User: The target is UPF0235 protein I41_22830 from Pirellulales, possibly a single domain. Its site spans strands, loops and a little helix, and the binder is an antibody Fv.

Target: MTPLESHPQGAVIRVKARPGARRNALAGHHDGALRVDVTAAPEKGKANDAIIVLLAKSFGIAKSSIELISSPANPQKRFLLAGVDLAAVEKRLSELL

Starting binder: VH: QVQLLESGAVLARPGTSVKISCKASGFTFTKYGIHWVKQRPGQGLEWIGGNNPVNGKIMYDPKFQGRVTITADTSTSTVFMELSSLRSEDTAVYYCARFSRVSLDYWGQGTLVTVSS VL: DIQMTQSPSSLSASVGDRVTITCKASQDISYFLSWYQQKPEKAPKSLIYYTDSLADGVPSRFSGSGSGTDYTLTISSLQPEDFATYYCLQTRTYTFTFGGGTKVEIK

In silico complex, binder last:
């Protein structure tokens, strides 16, 4: 099951974060969610910001194109990647994992 | 502070047109779509259409296609909705709302359009 | 188009009651559902986006849940200011469609 889903405004990616990790990295996927390690503390704003930076860098898109659409405190995170082509993002993700 | 300020109430005759404005402030105008919602007196909410800021496309409910035009002026951060060939069932409050987080998160105060003969 | 069937169309409840409102979509909408509160003579106010995410400033007595075609708004302990009409909206695909509304009235 892919962590990516199409939307009229781009794609939505499901993320499960592990804050307080040793490095910021994509860490595979499990159960339809992309696992993401971030060094930021588990305080919600900091981890969410770190995830946005990592996703932007990983997919080569602007940080401003990424919007958290789930509750900031929810560990089952969903981000809208605005303006992306789903097939291109799926291909990029497979290359990074 | 996110604000959407709509133009004032309109009294119009059947067969004419109305153009409603929605002035945005407190956010980057070009980052978000502005969508329009109709509510007839005592009735529910009905989505009319909205723009997609990423690709510039405007989507309309087919029921309104051909009679509604949504435009924007980036220099004034204002979105307009023009409704033509007015009929009595167009009497309604028209809301503009910002599309964010896959939802309509901030709403204008509504513009009452009254169509009477 | 995706049809949204919202139920009940109205209900009467007392302060302190648990209130449940449902929306059923004619096809899978993958969590792209939001809830709005509207008081008489006022614009709608966002309550919940993306199924279960509380909008800013919304009290924690409001919660959303659901998946696939079936979605629920719950008010755990109804307060006097919660007497209003509630709407769901699907934003999975164009044309975006609202449910018919649920009027919550004082018993």
């Amino acid at each position: 099951m892919t962590p990516l889903e199409s939307h009229p405004q781009g794609a939505v990616i499901r993320v499960k974060a592990r804050p307080g990790a040793r490095r910021n990295a994509l860490a595979g996927h499990h159960d339809g969610a992309l696992r993401v390690d971030v060094t930021a503390a588990p305080e919600k704003g900091k981890a969410n910001d770190a995830i946005i930076v990592l996703l932007a860098k990983s997919f080569g898109i602007a940080k401003s194109s990424i919007e958290l659409i789930s509750s900031p405190a929810n560990p089952q995170k969903r981000f809208l990647l605005a303006g992306v082509d789903l097939a291109a993002v799926e291909k990029r993700l497979s290359e990074l994992l | 502070q996110v604000q959407l300020l709509e133009s004032g109430a309109v009294l119009a005759r059947p067969g004419t047109s109305v153009k409603i404005s929605c002035k945005a402030s407190g956010f980057t105008f070009t980052k978000y779509g502005i969508h329009w919602v109709k509510q007839r007196p005592g009735q529910g909410l009905e989505w009319i259409g909205g723009n997609n800021p990423v690709n510039g496309k405007i989507m309309y409910d087919p029921k309104f296609q051909g009679r509604v035009t949504i435009t924007a002026d980036t220099s004034t951060s204002t979105v307009f909705m023009e409704l033509s060939s007015l009929r009595s069932e167009d009497t309604a409050v028209y809301y503009c709302a910002r599309f964010s987080r896959v939802s309509l998160d901030y709403w204008g105060q509504g513009t009452l359009v009254t169509v009477s003969s | 188009d995706i049809q949204m069937t919202q139920s009940p169309s109205s209900l009467s409840a007392s302060v302190g009651d648990r209130v449940t409102i449902t929306c059923k979509a004619s096809q899978d909408i993958s969590y792209f559902l939001s809830w709005y509160q509207q008081k008489p003579e006022k614009a709608p106010k966002s309550l919940i986006y993306y199924t279960d995410s509380l909008a800013d400033g919304v009290p924690s007595r409001f919660s959303g849940s659901g998946s696939g075609t079936d979605y629920t708004l719950t008010i755990s302990s109804l307060q006097p200011e919660d007497f209003a009409t509630y709407y769901c909206l699907q934003t999975r695909t164009y044309t975006f469609t609202f449910g018919g509304g649920t009027k919550v009235e004082i018993k």

Expert: All structures and binding effects here are predicted, never measured. Numbering runs sequentially along each chain, without an antibody scheme.

User: The first candidate changes light-chain S to A at position 30 and D to E at 52. S30 hydrogen-bonds to target E5, and D52 grazes target N74. What is the net effect?

Expert: Essentially none is predicted, so the starting design remains the current lead. A30 loses its hydrogen bond while E52 gains one to N74, perhaps compensating.

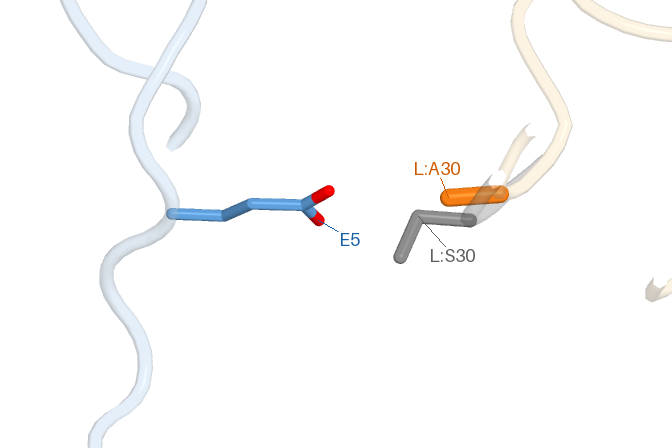
Light-chain S to A at 30 beside target E5, with old side chains gray, new ones orange and target residues blue. Throughout, dashed lines are the polar contacts of just the one model drawn; the text follows the consensus of the predictions, so the two can differ.

User: Next come heavy-chain P to I at 53 and S to D at 100, with light-chain Y to R at 31. Only S100 has a steady contact, hydrogen-bonding to target E67. How does this stack up?

Expert: Far behind, with no reliable complex predicted. D100 may repel the likewise negative E67.

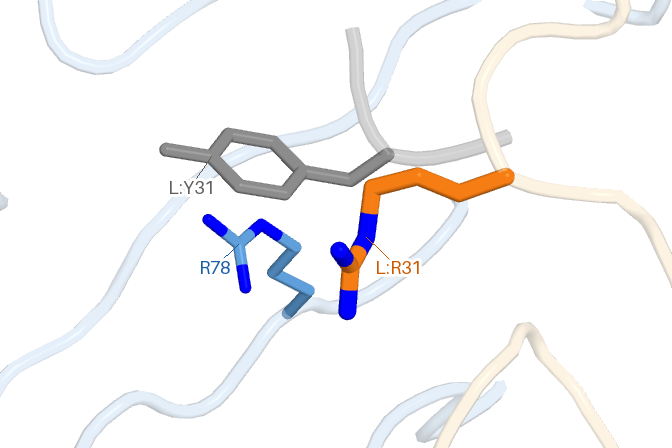
Light-chain Y to R at 31, with target R78.

User: Is binding lost with heavy-chain Y to L at 32 and V to A at 54, plus light-chain Y to N at 49? The originals respectively brush target E67, meet A82 and G83, and cover I69 and S70.

Expert: No, predicted binding holds, and the lead stays. L32 and A54 make only glancing contact and N49 none, suggesting the original contacts are dispensable.

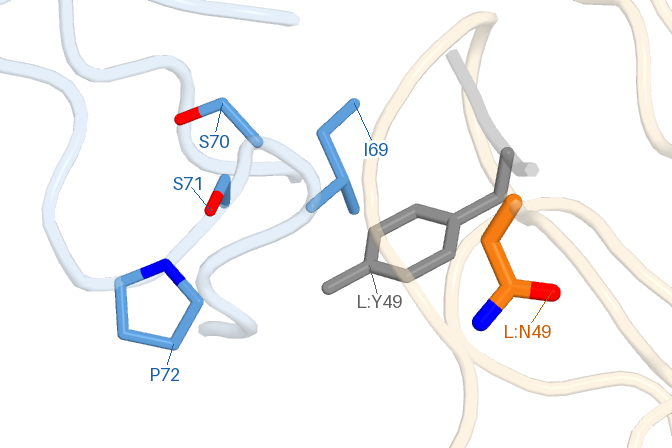
Light-chain Y to N at 49, with target I69 through P72.

User: Take heavy-chain P to Y at 53 and V to S at 54, plus light-chain R to K at 92. P53 has no steady partner, V54 meets target A82 and G83, and R92 bonds to target E5 and S6. Is binding better?

Expert: No, it is modelled as similar, leaving the lead unchanged. Y53 reaches A82, and S54 hydrogen-bonds to G83's backbone. K92, still positive, preserves the E5 salt bridge and S6 backbone bond.

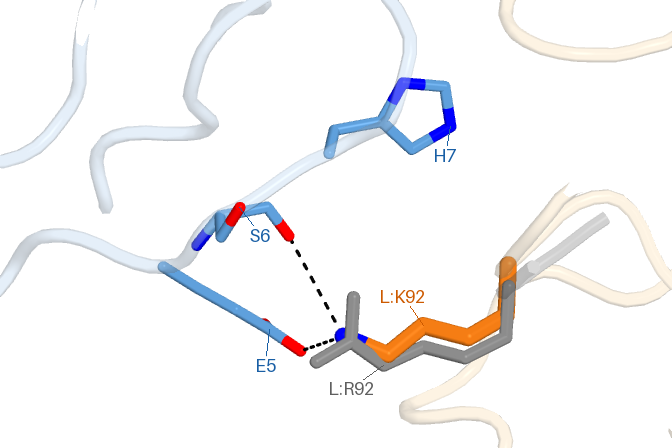
Light-chain R to K at 92, with target E5, S6 and H7.

User: Does heavy-chain F to D at 99, with light-chain Y to F at 31 and D to Y at 52, undermine the current lead? F99 lies against target H7 and Q9; the others contribute little contact.

Expert: Yes, severely: no dependable complex is predicted. Burying a charge in place of the ring is a plausible cause.

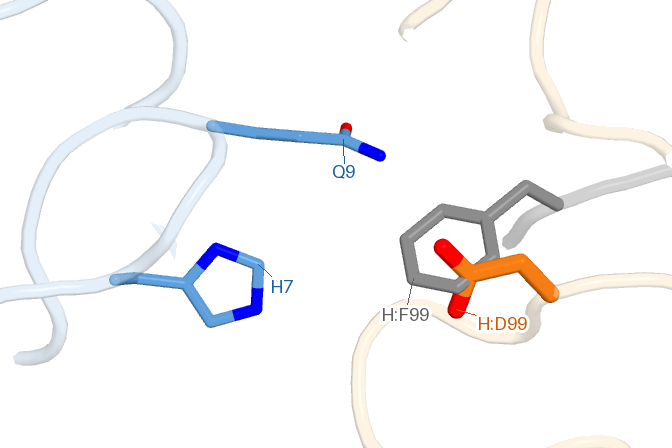
Heavy-chain F to D at 99, with target H7 and Q9.

User: Consider heavy-chain G to A at 33 and R to K at 101, with light-chain Y to R at 94. G33 has no steady contact, R101 touches target E67 and I69, and Y94 rests on target P8. What is the net effect?

Expert: About none is computed, so the lead stands. K101 keeps a backbone hydrogen bond to E67 and adds a salt bridge, possibly offsetting R94's looser contact with P8.

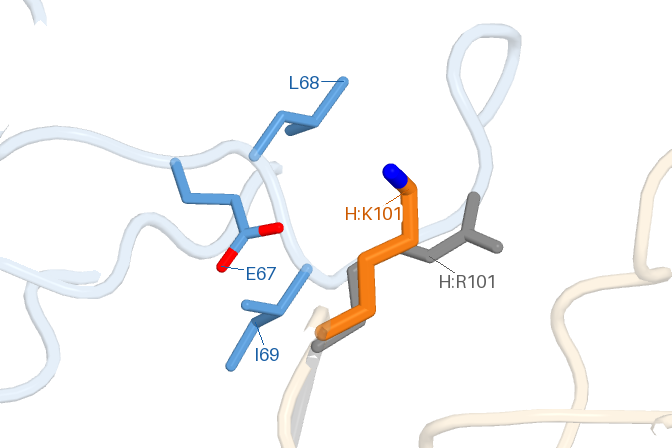
Heavy-chain R to K at 101, with target E67, L68 and I69.

User: How does heavy-chain F to L at 99 with R to W at 101 compare? These positions face target H7 and Q9, and E67 and I69, respectively.

Expert: It is predicted far behind, without a credible pose. Tryptophan may be too bulky beside E67, and it removes the complementary charge.

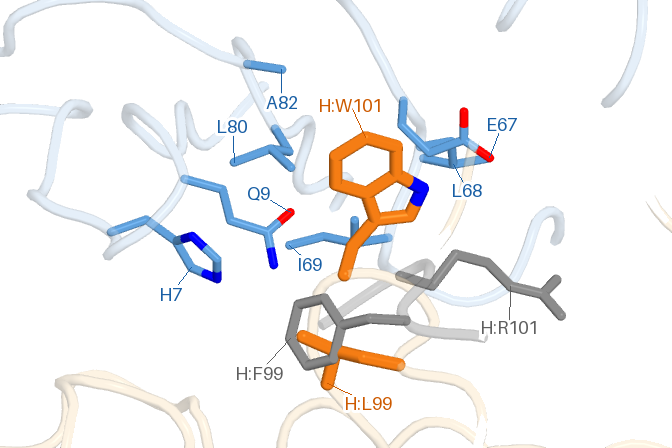
Heavy-chain F to L at 99 and R to W at 101, near target H7, Q9, E67 and I69.

User: Is binding lost with light-chain F to N at 32, Y to F at 49 and Y to D at 50? F32 covers target E5, H7 and V12, both tyrosines touch target I69, and Y50 hydrogen-bonds to target R78.

Expert: Yes, predicted binding drops steeply, and no pose is trustworthy. Small polar residues at 32 and 50 probably cover V12 and I69 poorly.

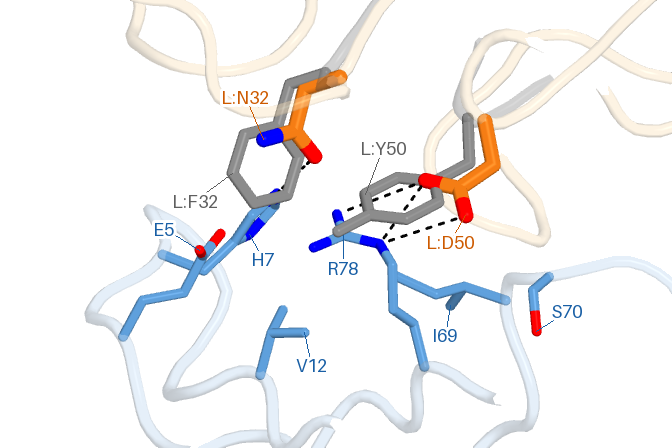
Light-chain F to N at 32 and Y to D at 50, near target H7, V12, I69 and R78.

User: What about light-chain Y to F at 50 and R to T at 92, which bond to target R78 and to E5 and S6, respectively? Is binding better?

Expert: No, it is predicted to be much worse, with the pose unresolved. Losing either the hydroxyl or the positive charge could be responsible.

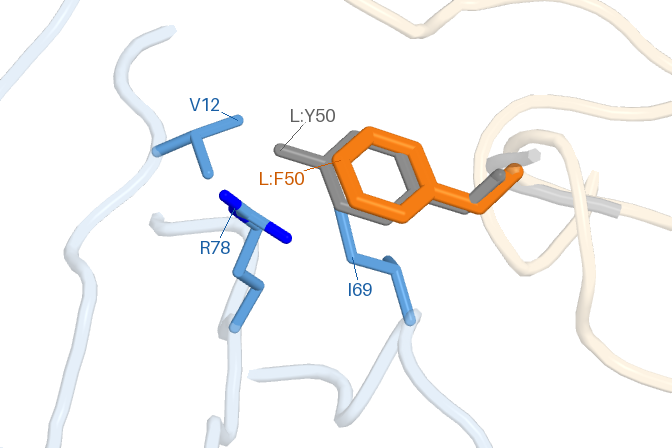
Light-chain Y to F at 50, with target V12, I69 and R78.

User: Does pairing heavy-chain R to K at 101, beside target E67, with light-chain R to T at 92, beside target E5, undermine the lead?

Expert: Yes, badly, and no convincing complex is modelled. Since K101 is tolerated in an earlier candidate, suspicion falls on T92, which cannot form a salt bridge.

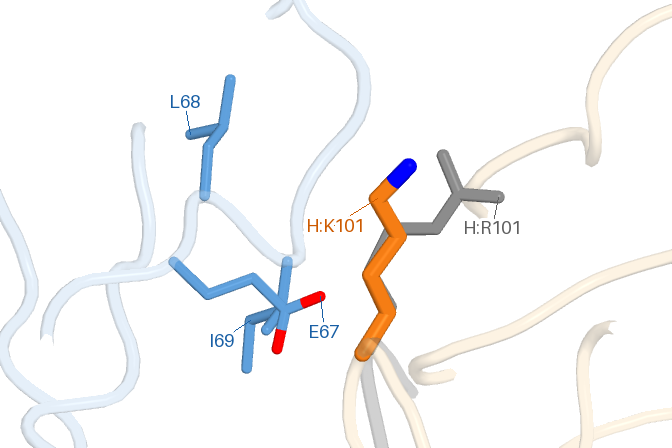
Heavy-chain R to K at 101, near target E67, L68 and I69.

User: What is the net effect of heavy-chain N to S at 52 and V to K at 102? N52 skims target P8 and Q9, while V102 nestles against target H7 and I69.

Expert: A large predicted loss, with no settled pose. That snug, partly nonpolar spot probably resists a long, charged lysine.

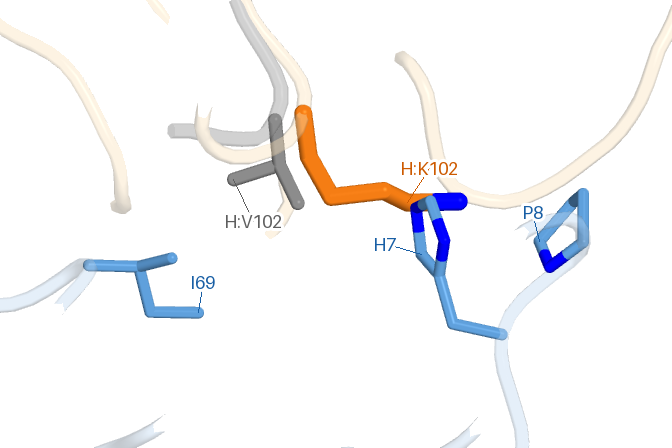
Heavy-chain V to K at 102, overlaid on the earlier pose with target H7, P8 and I69.

User: How does heavy-chain R to Q at 101 with light-chain S to I at 53 fare? R101 meets target E67 and I69; S53 touches target S70 and hydrogen-bonds to S71's backbone.

Expert: It trails far behind in prediction, its placement uncertain. Losing the charge near E67 or the serine hydroxyl could explain it.

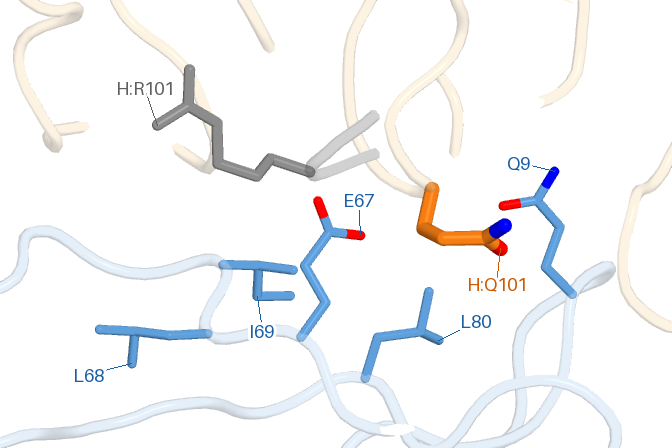
Heavy-chain R to Q at 101, overlaid on the earlier pose near target E67 and I69.

User: Is binding lost with heavy-chain F to H at 99 and S to Q at 100, where the originals contact target H7, Q9 and E67?

Expert: Yes, a sharp decline is expected, with no reliable pose. Histidine may be too polar here, or glutamine too long.

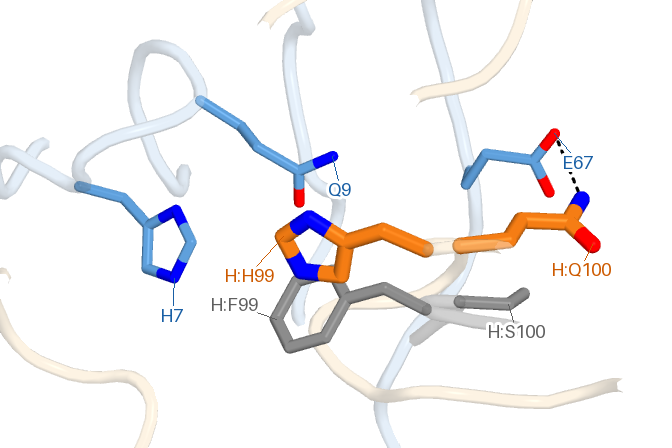
Heavy-chain F to H at 99 and S to Q at 100, with target H7, Q9 and E67.

User: Is binding better with heavy-chain R to K at 101, plus light-chain Y to H at 31 and F to Y at 32? R101 meets target E67 and I69, Y31 has no steady partner, and F32 covers target E5, H7 and V12.

Expert: Yes, it is predicted to be far better, and this becomes the current lead. Y32 keeps the ring's contacts and hydrogen-bonds to E5, which light-chain S30 releases. K101 still holds E67, and H31 makes no steady contact. The added hydroxyl may explain the gain, but no candidate isolates it.

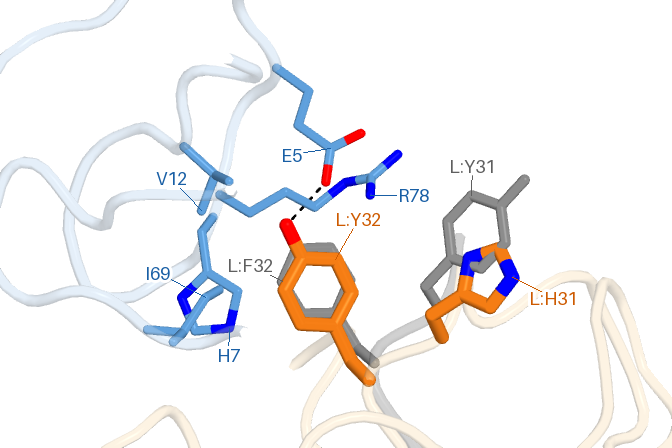
Light-chain F to Y at 32 and Y to H at 31, near target E5, H7 and V12.

User: Do heavy-chain K to R at 31 and F to L at 99 undermine that lead? K31 now touches target S64, and F99 target Q9.

Expert: No, they improve predicted binding and give a new lead. R31 hydrogen-bonds to S64's backbone and reaches target S65. L99 and heavy-chain V102 both form backbone hydrogen bonds to Q9, perhaps because the loop settles closer. L99's earlier poor showing may therefore reflect its partner, W101.

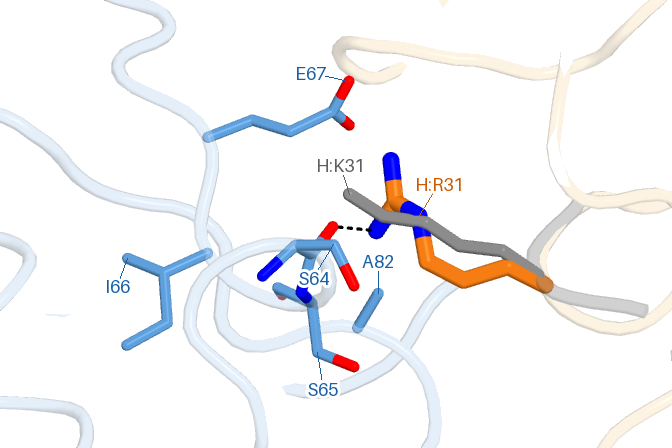
Heavy-chain K to R at 31 near target S64 and S65, with the old binder overlaid on the new pose.

User: Take heavy-chain S to K at 100, with light-chain Y to H at 32 and Y to V at 94. The originals contact target E67, the E5, H7 and V12 patch, and P8, respectively. What is the net effect?

Expert: A heavy predicted loss, with no dependable pose. Lysine may crowd position 100 despite its favorable charge, or histidine may fail to reach E5.

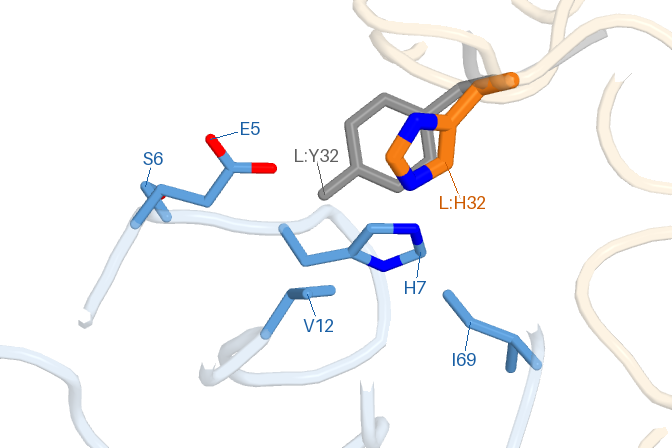
Light-chain Y to H at 32, near target E5, H7 and V12.

User: How do heavy-chain Y to R at 32 and L to F at 104, plus light-chain Y to W at 94, stack up? Y32 grazes target S64 and E67, L104 has no steady contact, and Y94 rests on target P8.

Expert: Ahead in prediction, and all are carried forward. R32 forms a salt bridge with E67 and hydrogen-bonds to S64's backbone, plausibly helping. W94 keeps P8, and F104 still lacks steady contact. Their separate contributions are unknown.

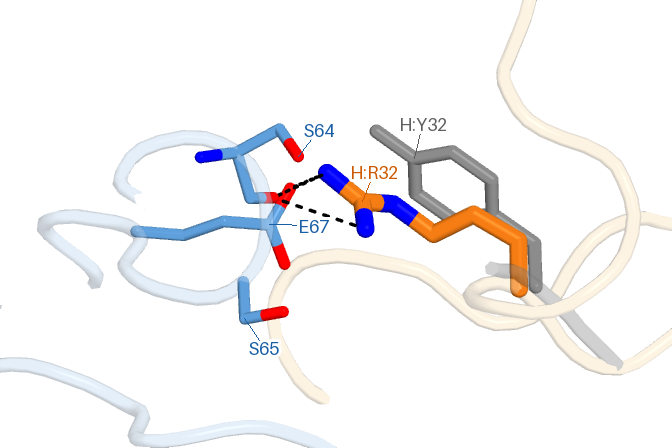
Heavy-chain Y to R at 32, with target S64, S65 and E67.

User: Which design is best overall, and what does this target want?

Expert: That last candidate, predicted to bind far better than the start, with a confidently modelled interface.

Final binder: VH: QVQLLESGAVLARPGTSVKISCKASGFTFTRRGIHWVKQRPGQGLEWIGGNNPVNGKIMYDPKFQGRVTITADTSTSTVFMELSSLRSEDTAVYYCARLSKVSFDYWGQGTLVTVSS VL: DIQMTQSPSSLSASVGDRVTITCKASQDISHYLSWYQQKPEKAPKSLIYYTDSLADGVPSRFSGSGSGTDYTLTISSLQPEDFATYYCLQTRTWTFTFGGGTKVEIK

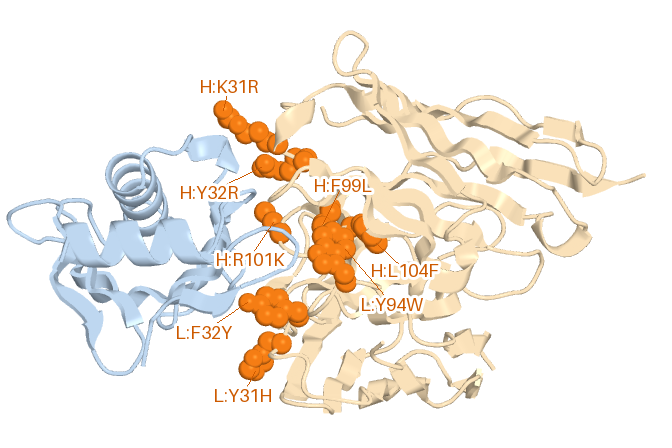
The final complex, with the target pale blue, the binder pale orange and mutated side chains as orange spheres.

The predictions favor positive heavy-chain residues at 31, 32 and 101 around target S64 and E67, with a small serine at 100. Nonpolar heavy-chain L99 and V102 suit the surface around target H7, Q9 and I69.

On the light-chain side, they favor tyrosine at 32 for target E5, H7 and V12, tyrosine at 50 for I69 and R78, serine at 53 for the target backbone, and an aromatic at 94 for P8. Arginine or lysine suits 92, although only its S6 backbone bond remains in the final model.

They disfavor charge at heavy-chain 99 or 102, larger residues at 100, neutral ones at 101, threonine at light-chain 92, and small polar replacements at light-chain 32 and 50. Each warning is an inference from mutations made in combination.